# Designing a minibinder against a Gimesia coiled-coil protein

The target is a coiled coil domain-containing protein from Gimesia.

Target sequence: MSRDAYVEKLKAQIDEWNAKLDQWEAKAREAEANTKISYERRLNELRQQRNEAQSKLDELQSAGEQAWEDLKSSAEKAFSDLQAGFERASSHFQ

Starting binder: DESVAFAALDLKRAVRDASSSGGDGSLRDAIRRAMRRRVRAAAGMSRRRRRRVGRELIREAMQIADDNNLSPTDFSDDFDEIEALLLSSSSD

Backbone model:
């Protein structure tokens, strides 16, 4: 897979996660007070992880040849952590 | 209502005190200690008051963390404890 194709794959994955965040934010706006604050806290945690993943993706897009493999490893960790975060959060938003 | 105002003041004071000590770890720890103090103080309150304290603690701690560039995941265990002890409907 080319570097450009890999970056586009990661962009698509972030777009999916952003759409899911939007859905859960809408659910949080309608929740009862105790549930709402729990949703807001978990959304806050996910947004921070999403921002970190986006930052790593931005670094990858600007990476030179020698930095690519290290930045790819860092991006894979950030994306894996975010995926795990969404999996953990999904049971709370059901 | 006094419980809510007291909780917010307690966290803001913890931030000010830690800022004069100077250090990121000191600030994080001060916020966590203040949250734990408030949770202990709320334990003897009515169910309605405990829930109000719990919601305001989480809201205020998230805001203070954001204002000071701390990750909210640094406080995930503390938030889980607040939810379990103060916000759980099953404890009713």
């Amino acid at each position: 897979m080319s570097r450009d194709a890999y970056v586009e794959k990661l962009k698509a994955q972030i777009d999916e996660w952003n759409a899911k965040l939007d859905q859960w934010e809408a659910k949080a706006r309608e929740a009862e007070a105790n549930t709402k604050i729990s949703y807001e806290r978990r959304l806050n945690e996910l947004r921070q992880q999403r921002n970190e993943a986006q930052s790593k993706l931005d670094e990858l897009q600007s990476a030179g040849e020698q930095a690519w493999e290290d930045l790819k490893s860092s991006a894979e960790k950030a994306f894996s952590d975010l995926q795990a975060g969404f999996e953990r959060a999904s049971s709370h938003f059901q | 209502d006094e419980s809510v105002a007291f909780a917010a003041l307690d966290l803001k004071r913890a931030v000010r005190d830690a800022s004069s000590s100077g250090g990121d770890g000191s600030l994080r720890d001060a916020i966590r200690r203040a949250m734990r103090r408030r949770v202990r103080a709320a334990a003897g309150m009515s169910r309605r008051r405990r829930r109000r304290v719990g919601r305001e603690l989480i809201r205020e701690a998230m805001q203070i963390a954001d204002d000071n560039n701390l990750s909210p995941t640094d406080f995930s265990d503390d938030f889980d404890e607040i939810e379990a002890l103060l916000l759980s409907s099953s404890s009713d």

All structures and binding outcomes here are computed predictions, not laboratory measurements.

## The binder's third and fourth helices

The first variant changes the binder's arginine 51 to isoleucine, arginine 59 to leucine, phenylalanine 79 to tyrosine and glutamate 83 to leucine, and the predicted result is a large loss relative to the start. Originally, Arg51 and Arg59 in helix 3 rest on target Asn34 and Ile37. In helix 4, Phe79 lies against target Arg41, while Glu83 hydrogen-bonds to target Ser38 and forms salt bridges with Arg41 and Arg42. Leucine can make neither kind of bond, which may be why the variant has no reliable placement.

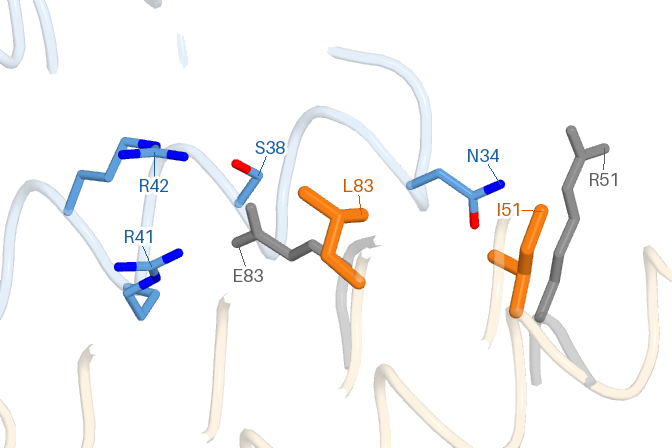
Glutamate 83 to leucine and arginine 51 to isoleucine are overlaid on the earlier pose, with old side chains gray, new ones orange, and target Asn34, Ser38, Arg41 and Arg42 blue. Each close-up shows one of several predicted models, with close polar atoms joined by dashes; a bond that most other predictions lack is treated as absent in the text.

If arginine 55 goes to valine, arginine 59 to tyrosine, methionine 62 to serine and threonine 73 to arginine, the binder is predicted to bind far worse. Arg55 reaches target Ala33, Asn34 and Ile37, and Met62 covers target Glu40, Arg41 and Asn44. Valine and serine are probably too short to do the same, though the new pose is uncertain.

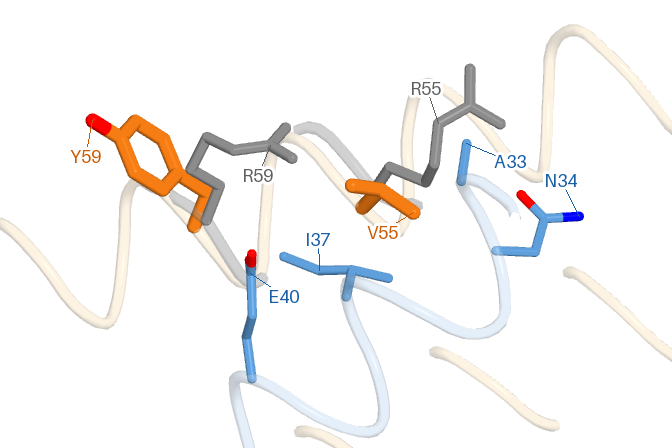
Arginine 55 to valine and arginine 59 to tyrosine are overlaid near target Ala33, Asn34 and Ile37.

The effect of isoleucine 58 to methionine, arginine 59 to lysine, serine 71 to asparagine and phenylalanine 79 to proline is predicted to be much weaker binding. Ile58 normally sits against target Ile37 and Arg41. No dependable complex emerges, perhaps because proline removes the ring beside target Arg41 and disturbs helix 4.

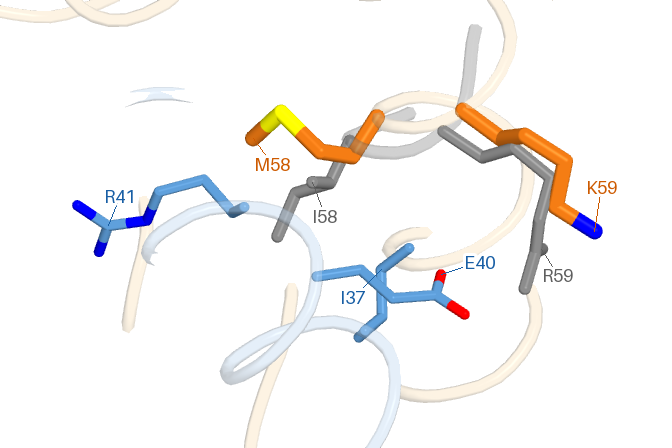
Isoleucine 58 to methionine and arginine 59 to lysine are overlaid near target Ile37, Glu40 and Arg41.

Glycine 44 to serine, arginine 51 to glutamine and proline 72 to valine are together strongly favorable for predicted binding. Gln51 stays against target Asn34 and adds a hydrogen bond, as paired amides readily do. Val72 keeps proline's contacts with target Asn44, Glu45 and Gln48 and gains a backbone hydrogen bond to Gln48. Binder Ser44, in helix 2, makes no consistent contact. No substitution can be credited alone, and all three carry forward as the running best.

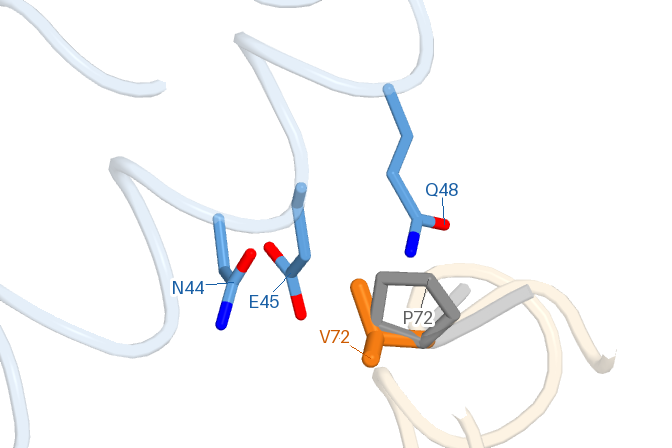
Proline 72 to valine is shown beside target Asn44, Glu45 and Gln48.

## Around target Arg41 and Gln48

With isoleucine 58 to leucine, arginine 59 to alanine, leucine 70 to phenylalanine and phenylalanine 79 to arginine, the computed result is a large loss relative to the running best. Leu70, in a loop, only grazes target Gln48, whereas Ile58 and Phe79 both lean on target Arg41. The pose becomes unreliable, possibly because the new Arg79 repels that arginine.

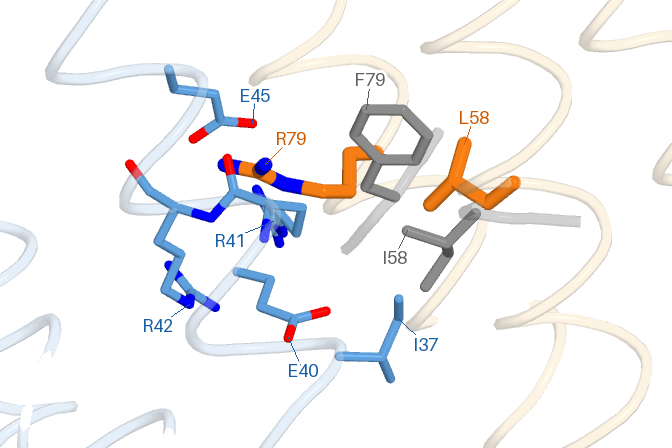
Isoleucine 58 to leucine and phenylalanine 79 to arginine are overlaid near target Ile37, Arg41 and Arg42.

If valine 72 goes to proline, phenylalanine 79 to leucine and leucine 87 to serine, binding is expected to be far worse. These replace the valine bonded through the backbone to target Gln48, the ring on target Arg41 and a leucine brushing target Asn34 and Ile37. Without a trustworthy new pose, the cause remains open.

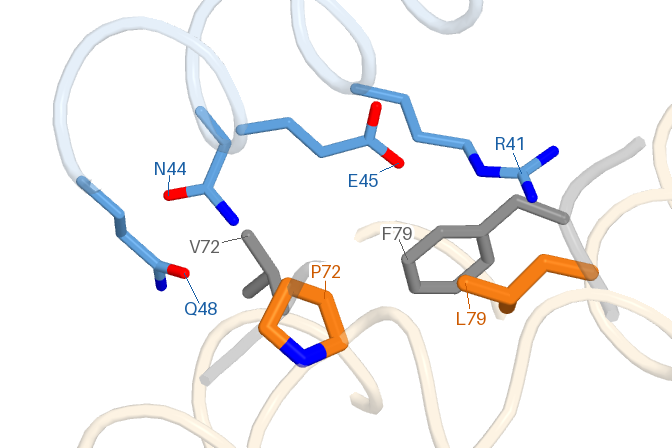
Valine 72 to proline and phenylalanine 79 to leucine appear with target Arg41, Asn44, Glu45 and Gln48.

Arginine 59 to phenylalanine, phenylalanine 79 to glutamate and aspartate 80 to glutamate are predicted to weaken binding greatly. In the running best, Asp80 forms salt bridges with target Arg41 and Arg42. The variant adds negative charge nearby yet docks unconvincingly, suggesting that charge cannot replace the packing of Arg59 and Phe79.

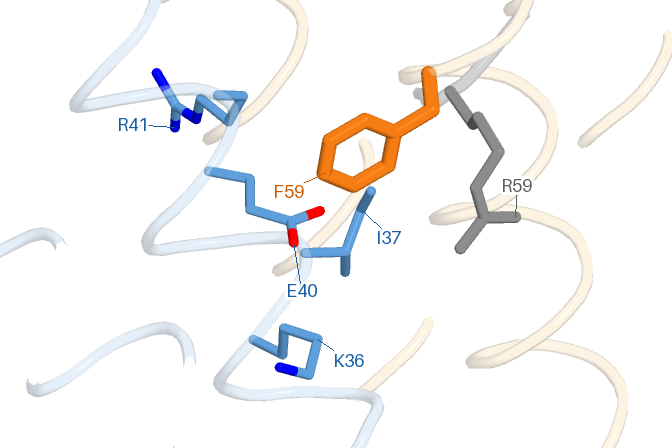
Arginine 59 to phenylalanine is overlaid near target Lys36, Ile37, Glu40 and Arg41.

Arginine 59 to serine, valine 72 to alanine and phenylalanine 79 to leucine are strongly unfavorable for modelled binding. Ser59 now only skims target Ile37. Ala72 keeps target Glu45 and the backbone bond to Gln48, but stops packing against Asn44 and Gln48. Leu79 still meets target Arg41, so lost packing at 59 and 72 is a plausible contributor.

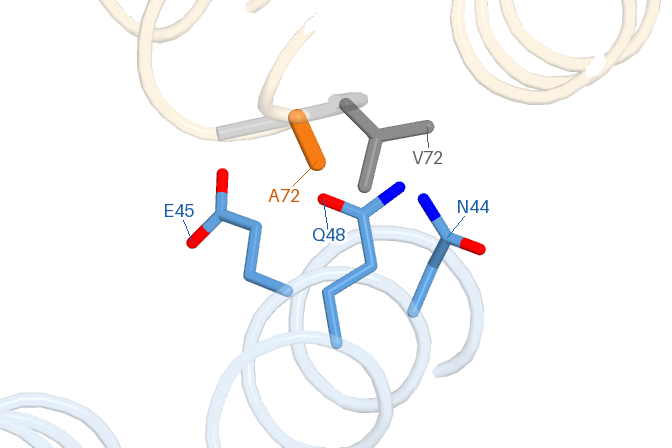
Valine 72 to alanine is shown beside target Asn44, Glu45 and Gln48.

For valine 72 to glutamate, serine 76 to glutamine and aspartate 80 to glutamine, the prediction is a large loss. Ser76 had hydrogen-bonded to target Glu45. Although the new arrangement is unresolved, Glu72 would bring a like charge near that glutamate, and Gln80 cannot form salt bridges with the target's arginines.

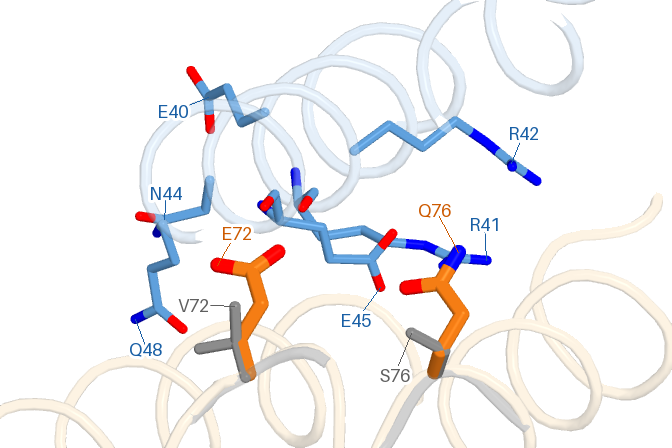
Valine 72 to glutamate and serine 76 to glutamine are overlaid near target Asn44, Glu45 and Gln48.

If serine 71 goes to histidine, phenylalanine 79 to leucine and glutamate 83 to aspartate, the binder is predicted to bind worse. His71 loses serine's hydrogen bond from the loop to target Gln48. The shorter Asp83 keeps glutamate's polar bonds but no longer packs against target Ser38. These losses apparently outweigh a new backbone hydrogen bond between Leu79 and target Arg41, and new packing of Val72 on target Arg41 and Leu86 on target Asn34.

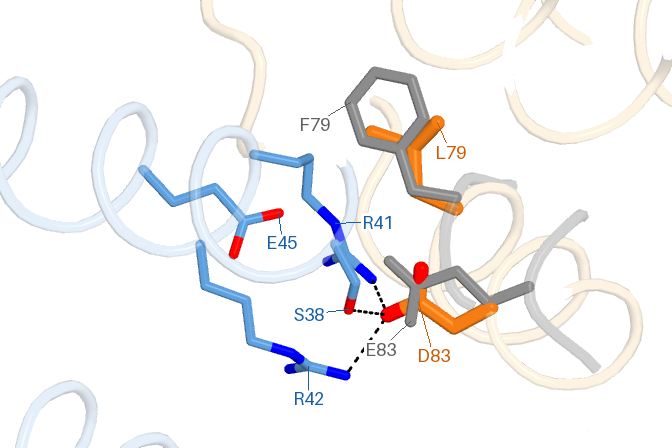
Glutamate 83 to aspartate and phenylalanine 79 to leucine appear with target Ser38, Arg41 and Arg42.

The effect of arginine 59 to proline, serine 76 to methionine, phenylalanine 79 to tryptophan and glutamate 83 to aspartate is expected to be much weaker binding. No clear pose emerges. Proline may distort helix 3 opposite target Ile37, and methionine lacks the hydroxyl that bonded to target Glu45.

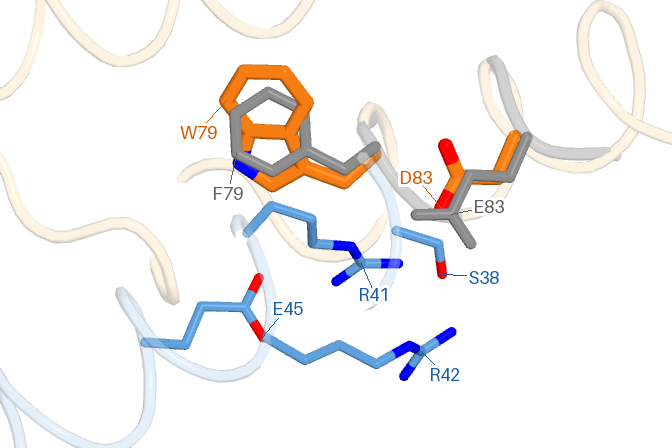
Glutamate 83 to aspartate and phenylalanine 79 to tryptophan are overlaid near target Ser38, Arg41 and Arg42.

## The two ends of the interface

Glutamine 51 to methionine, arginine 55 to lysine, threonine 73 to serine and phenylalanine 79 to tyrosine are strongly unfavorable for predicted binding. Gln51 and Arg55 had hydrogen-bonded to target Asn34, while Thr73 rested on target Glu45 and Gln49. These mild-looking substitutions may loosen both ends at once, but the complex is too uncertain to confirm it.

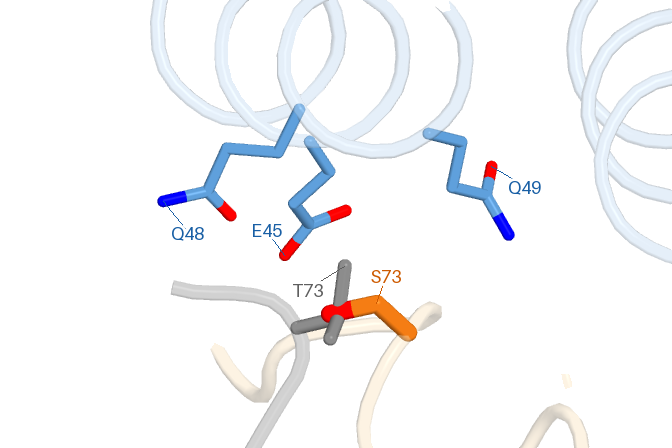
Threonine 73 to serine is shown beside target Glu45, Gln48 and Gln49.

With arginine 55 to glutamine, arginine 59 to tyrosine and aspartate 80 to lysine, the computed result is a large loss. The binder arginines that lay along target Ile37 are gone, and Lys80 would face target Arg41 and Arg42 with a positive charge. Either change could explain the lack of a settled pose.

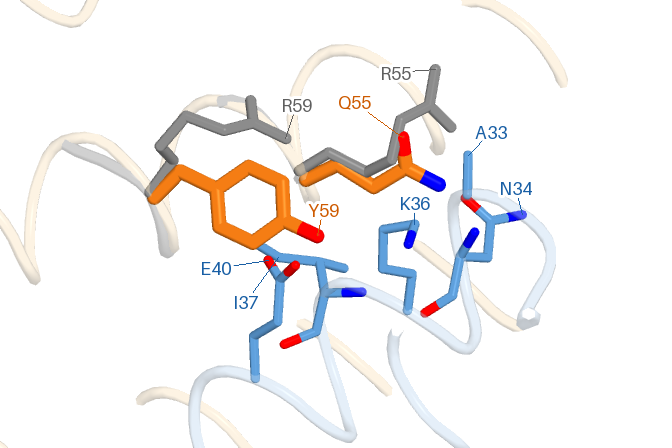
Arginine 55 to glutamine and arginine 59 to tyrosine are overlaid near target Asn34, Ile37 and Glu40.

If valine 72 goes to asparagine, threonine 73 to histidine and glutamate 83 to asparagine, binding is predicted to be far worse. Val72 and Thr73 had fitted against target Glu45, and neutral Asn83 cannot replace glutamate's salt bridges. With no reliable placement, these effects cannot be separated.

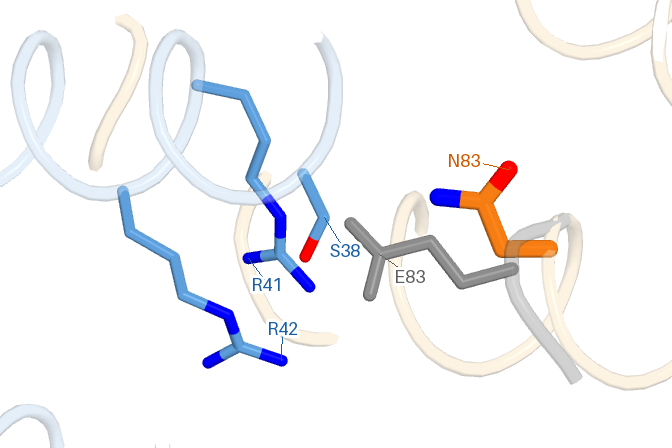
Glutamate 83 to asparagine is overlaid near target Ser38, Arg41 and Arg42.

The predicted effect of phenylalanine 6 to leucine, leucine 9 to glycine, methionine 45 to leucine and valine 72 to proline is stronger binding. Binder positions 6 and 9 in helix 1, and 45 in a loop, have no persistent target contact before or after. Pro72 retains the packing on target Asn44, Glu45 and Gln48 but loses the backbone hydrogen bond, so these contacts do not explain the gain. All four substitutions enter the running best, which suggests that proline alone did not cause the earlier loss alongside Leu79 and Ser87.

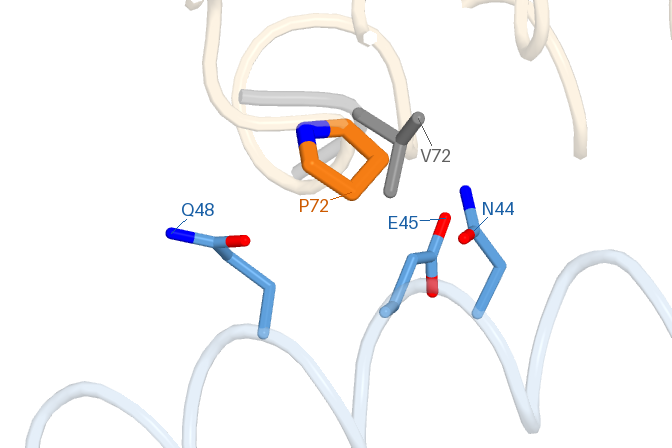
Valine 72 to proline is shown beside target Asn44, Glu45 and Gln48.

## The charged middle of the site

Serine 71 to valine, threonine 73 to serine, phenylalanine 79 to tyrosine and glutamate 83 to arginine are strongly unfavorable for modelled binding. Ser71 now only brushes target Gln48 in the running best, whereas Glu83 still pairs with target Arg41 and Arg42. Reversing that charge is a plausible reason the variant finds no definite position.

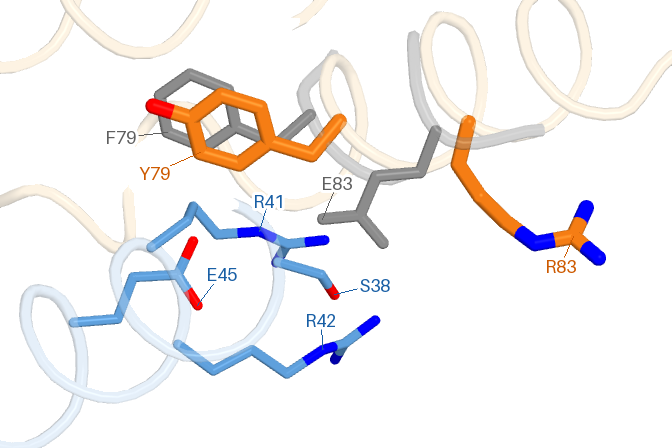
Glutamate 83 to arginine and phenylalanine 79 to tyrosine are overlaid near target Ser38, Arg41 and Arg42.

For methionine 62 to tyrosine, proline 72 to tyrosine, serine 76 to tyrosine and phenylalanine 79 to glutamine, the prediction is a large loss. Met62, Pro72 and Ser76 had fitted around target Asn44 and Glu45. Three bulky rings may overcrowd this patch, though their placement is uncertain.

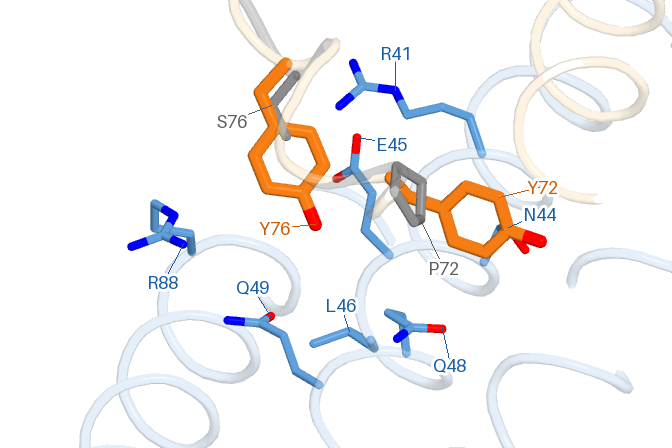
Serine 76 to tyrosine and proline 72 to tyrosine are overlaid near target Asn44, Glu45 and Gln48.

If arginine 59 goes to lysine, serine 76 to threonine, phenylalanine 79 to tyrosine and aspartate 80 to asparagine, binding is expected to be far worse. In the running best, Arg59 lies on target Ile37 and also forms a salt bridge with target Glu40. Lysine changes that geometry, and Asn80 removes a charge facing the target's arginines. The pose is unreliable, so it is only an inference that these small changes add up.

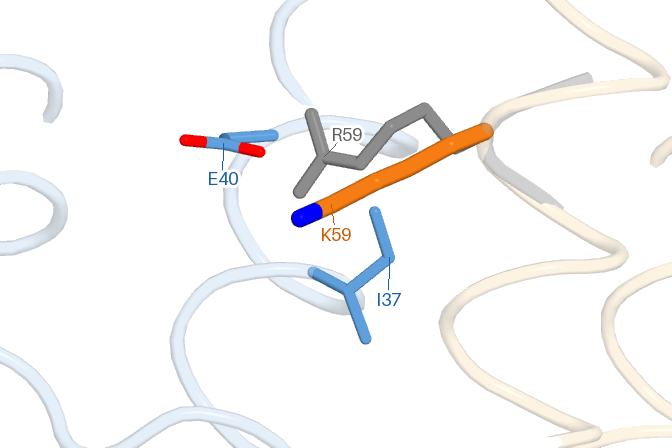
Arginine 59 to lysine is overlaid near target Ile37 and Glu40.

## The whole interface

The best design carries phenylalanine 6 to leucine, leucine 9 to glycine, glycine 44 to serine, methionine 45 to leucine and arginine 51 to glutamine, with the original Pro72 restored. It is predicted to bind far better than the start, with a confidently modelled interface.

Final binder: DESVALAAGDLKRAVRDASSSGGDGSLRDAIRRAMRRRVRAAASLSRRRRQRVGRELIREAMQIADDNNLSPTDFSDDFDEIEALLLSSSSD

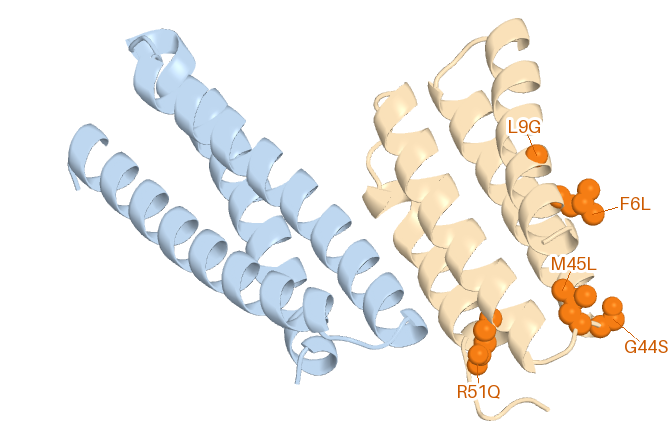
The final complex shows the target in pale blue and the binder in pale orange, with side chains that differ from the start as orange spheres.

The predictions favor a binder that surrounds target Arg41 with both packing and opposite charge. Hydrophobic Ile58, Met62 and Phe79 lie against it, while acidic Asp80 and Glu83 pair with it and target Arg42, with Glu83 also reaching target Ser38. At one end, binder Gln51 and Arg55 offer hydrogen bonds to target Asn34, and the long Arg59 spans target Ile37 and Glu40. At the other, compact binder residues suit target Asn44, Glu45, Gln48 and Gln49: proline or valine at 72, threonine at 73 and a hydrogen-bonding serine at 76.

The predictions disfavor neutralizing or reversing the binder's acids at 80 and 83, shortening its packing side chains, crowding 72 and 76, and placing proline at 59 or 79. Every variant replacing binder Arg59 or Phe79 is predicted to bind worse, even with a similar residue. Because substitutions always come in groups, these preferences describe combinations and remain inferences for any single position.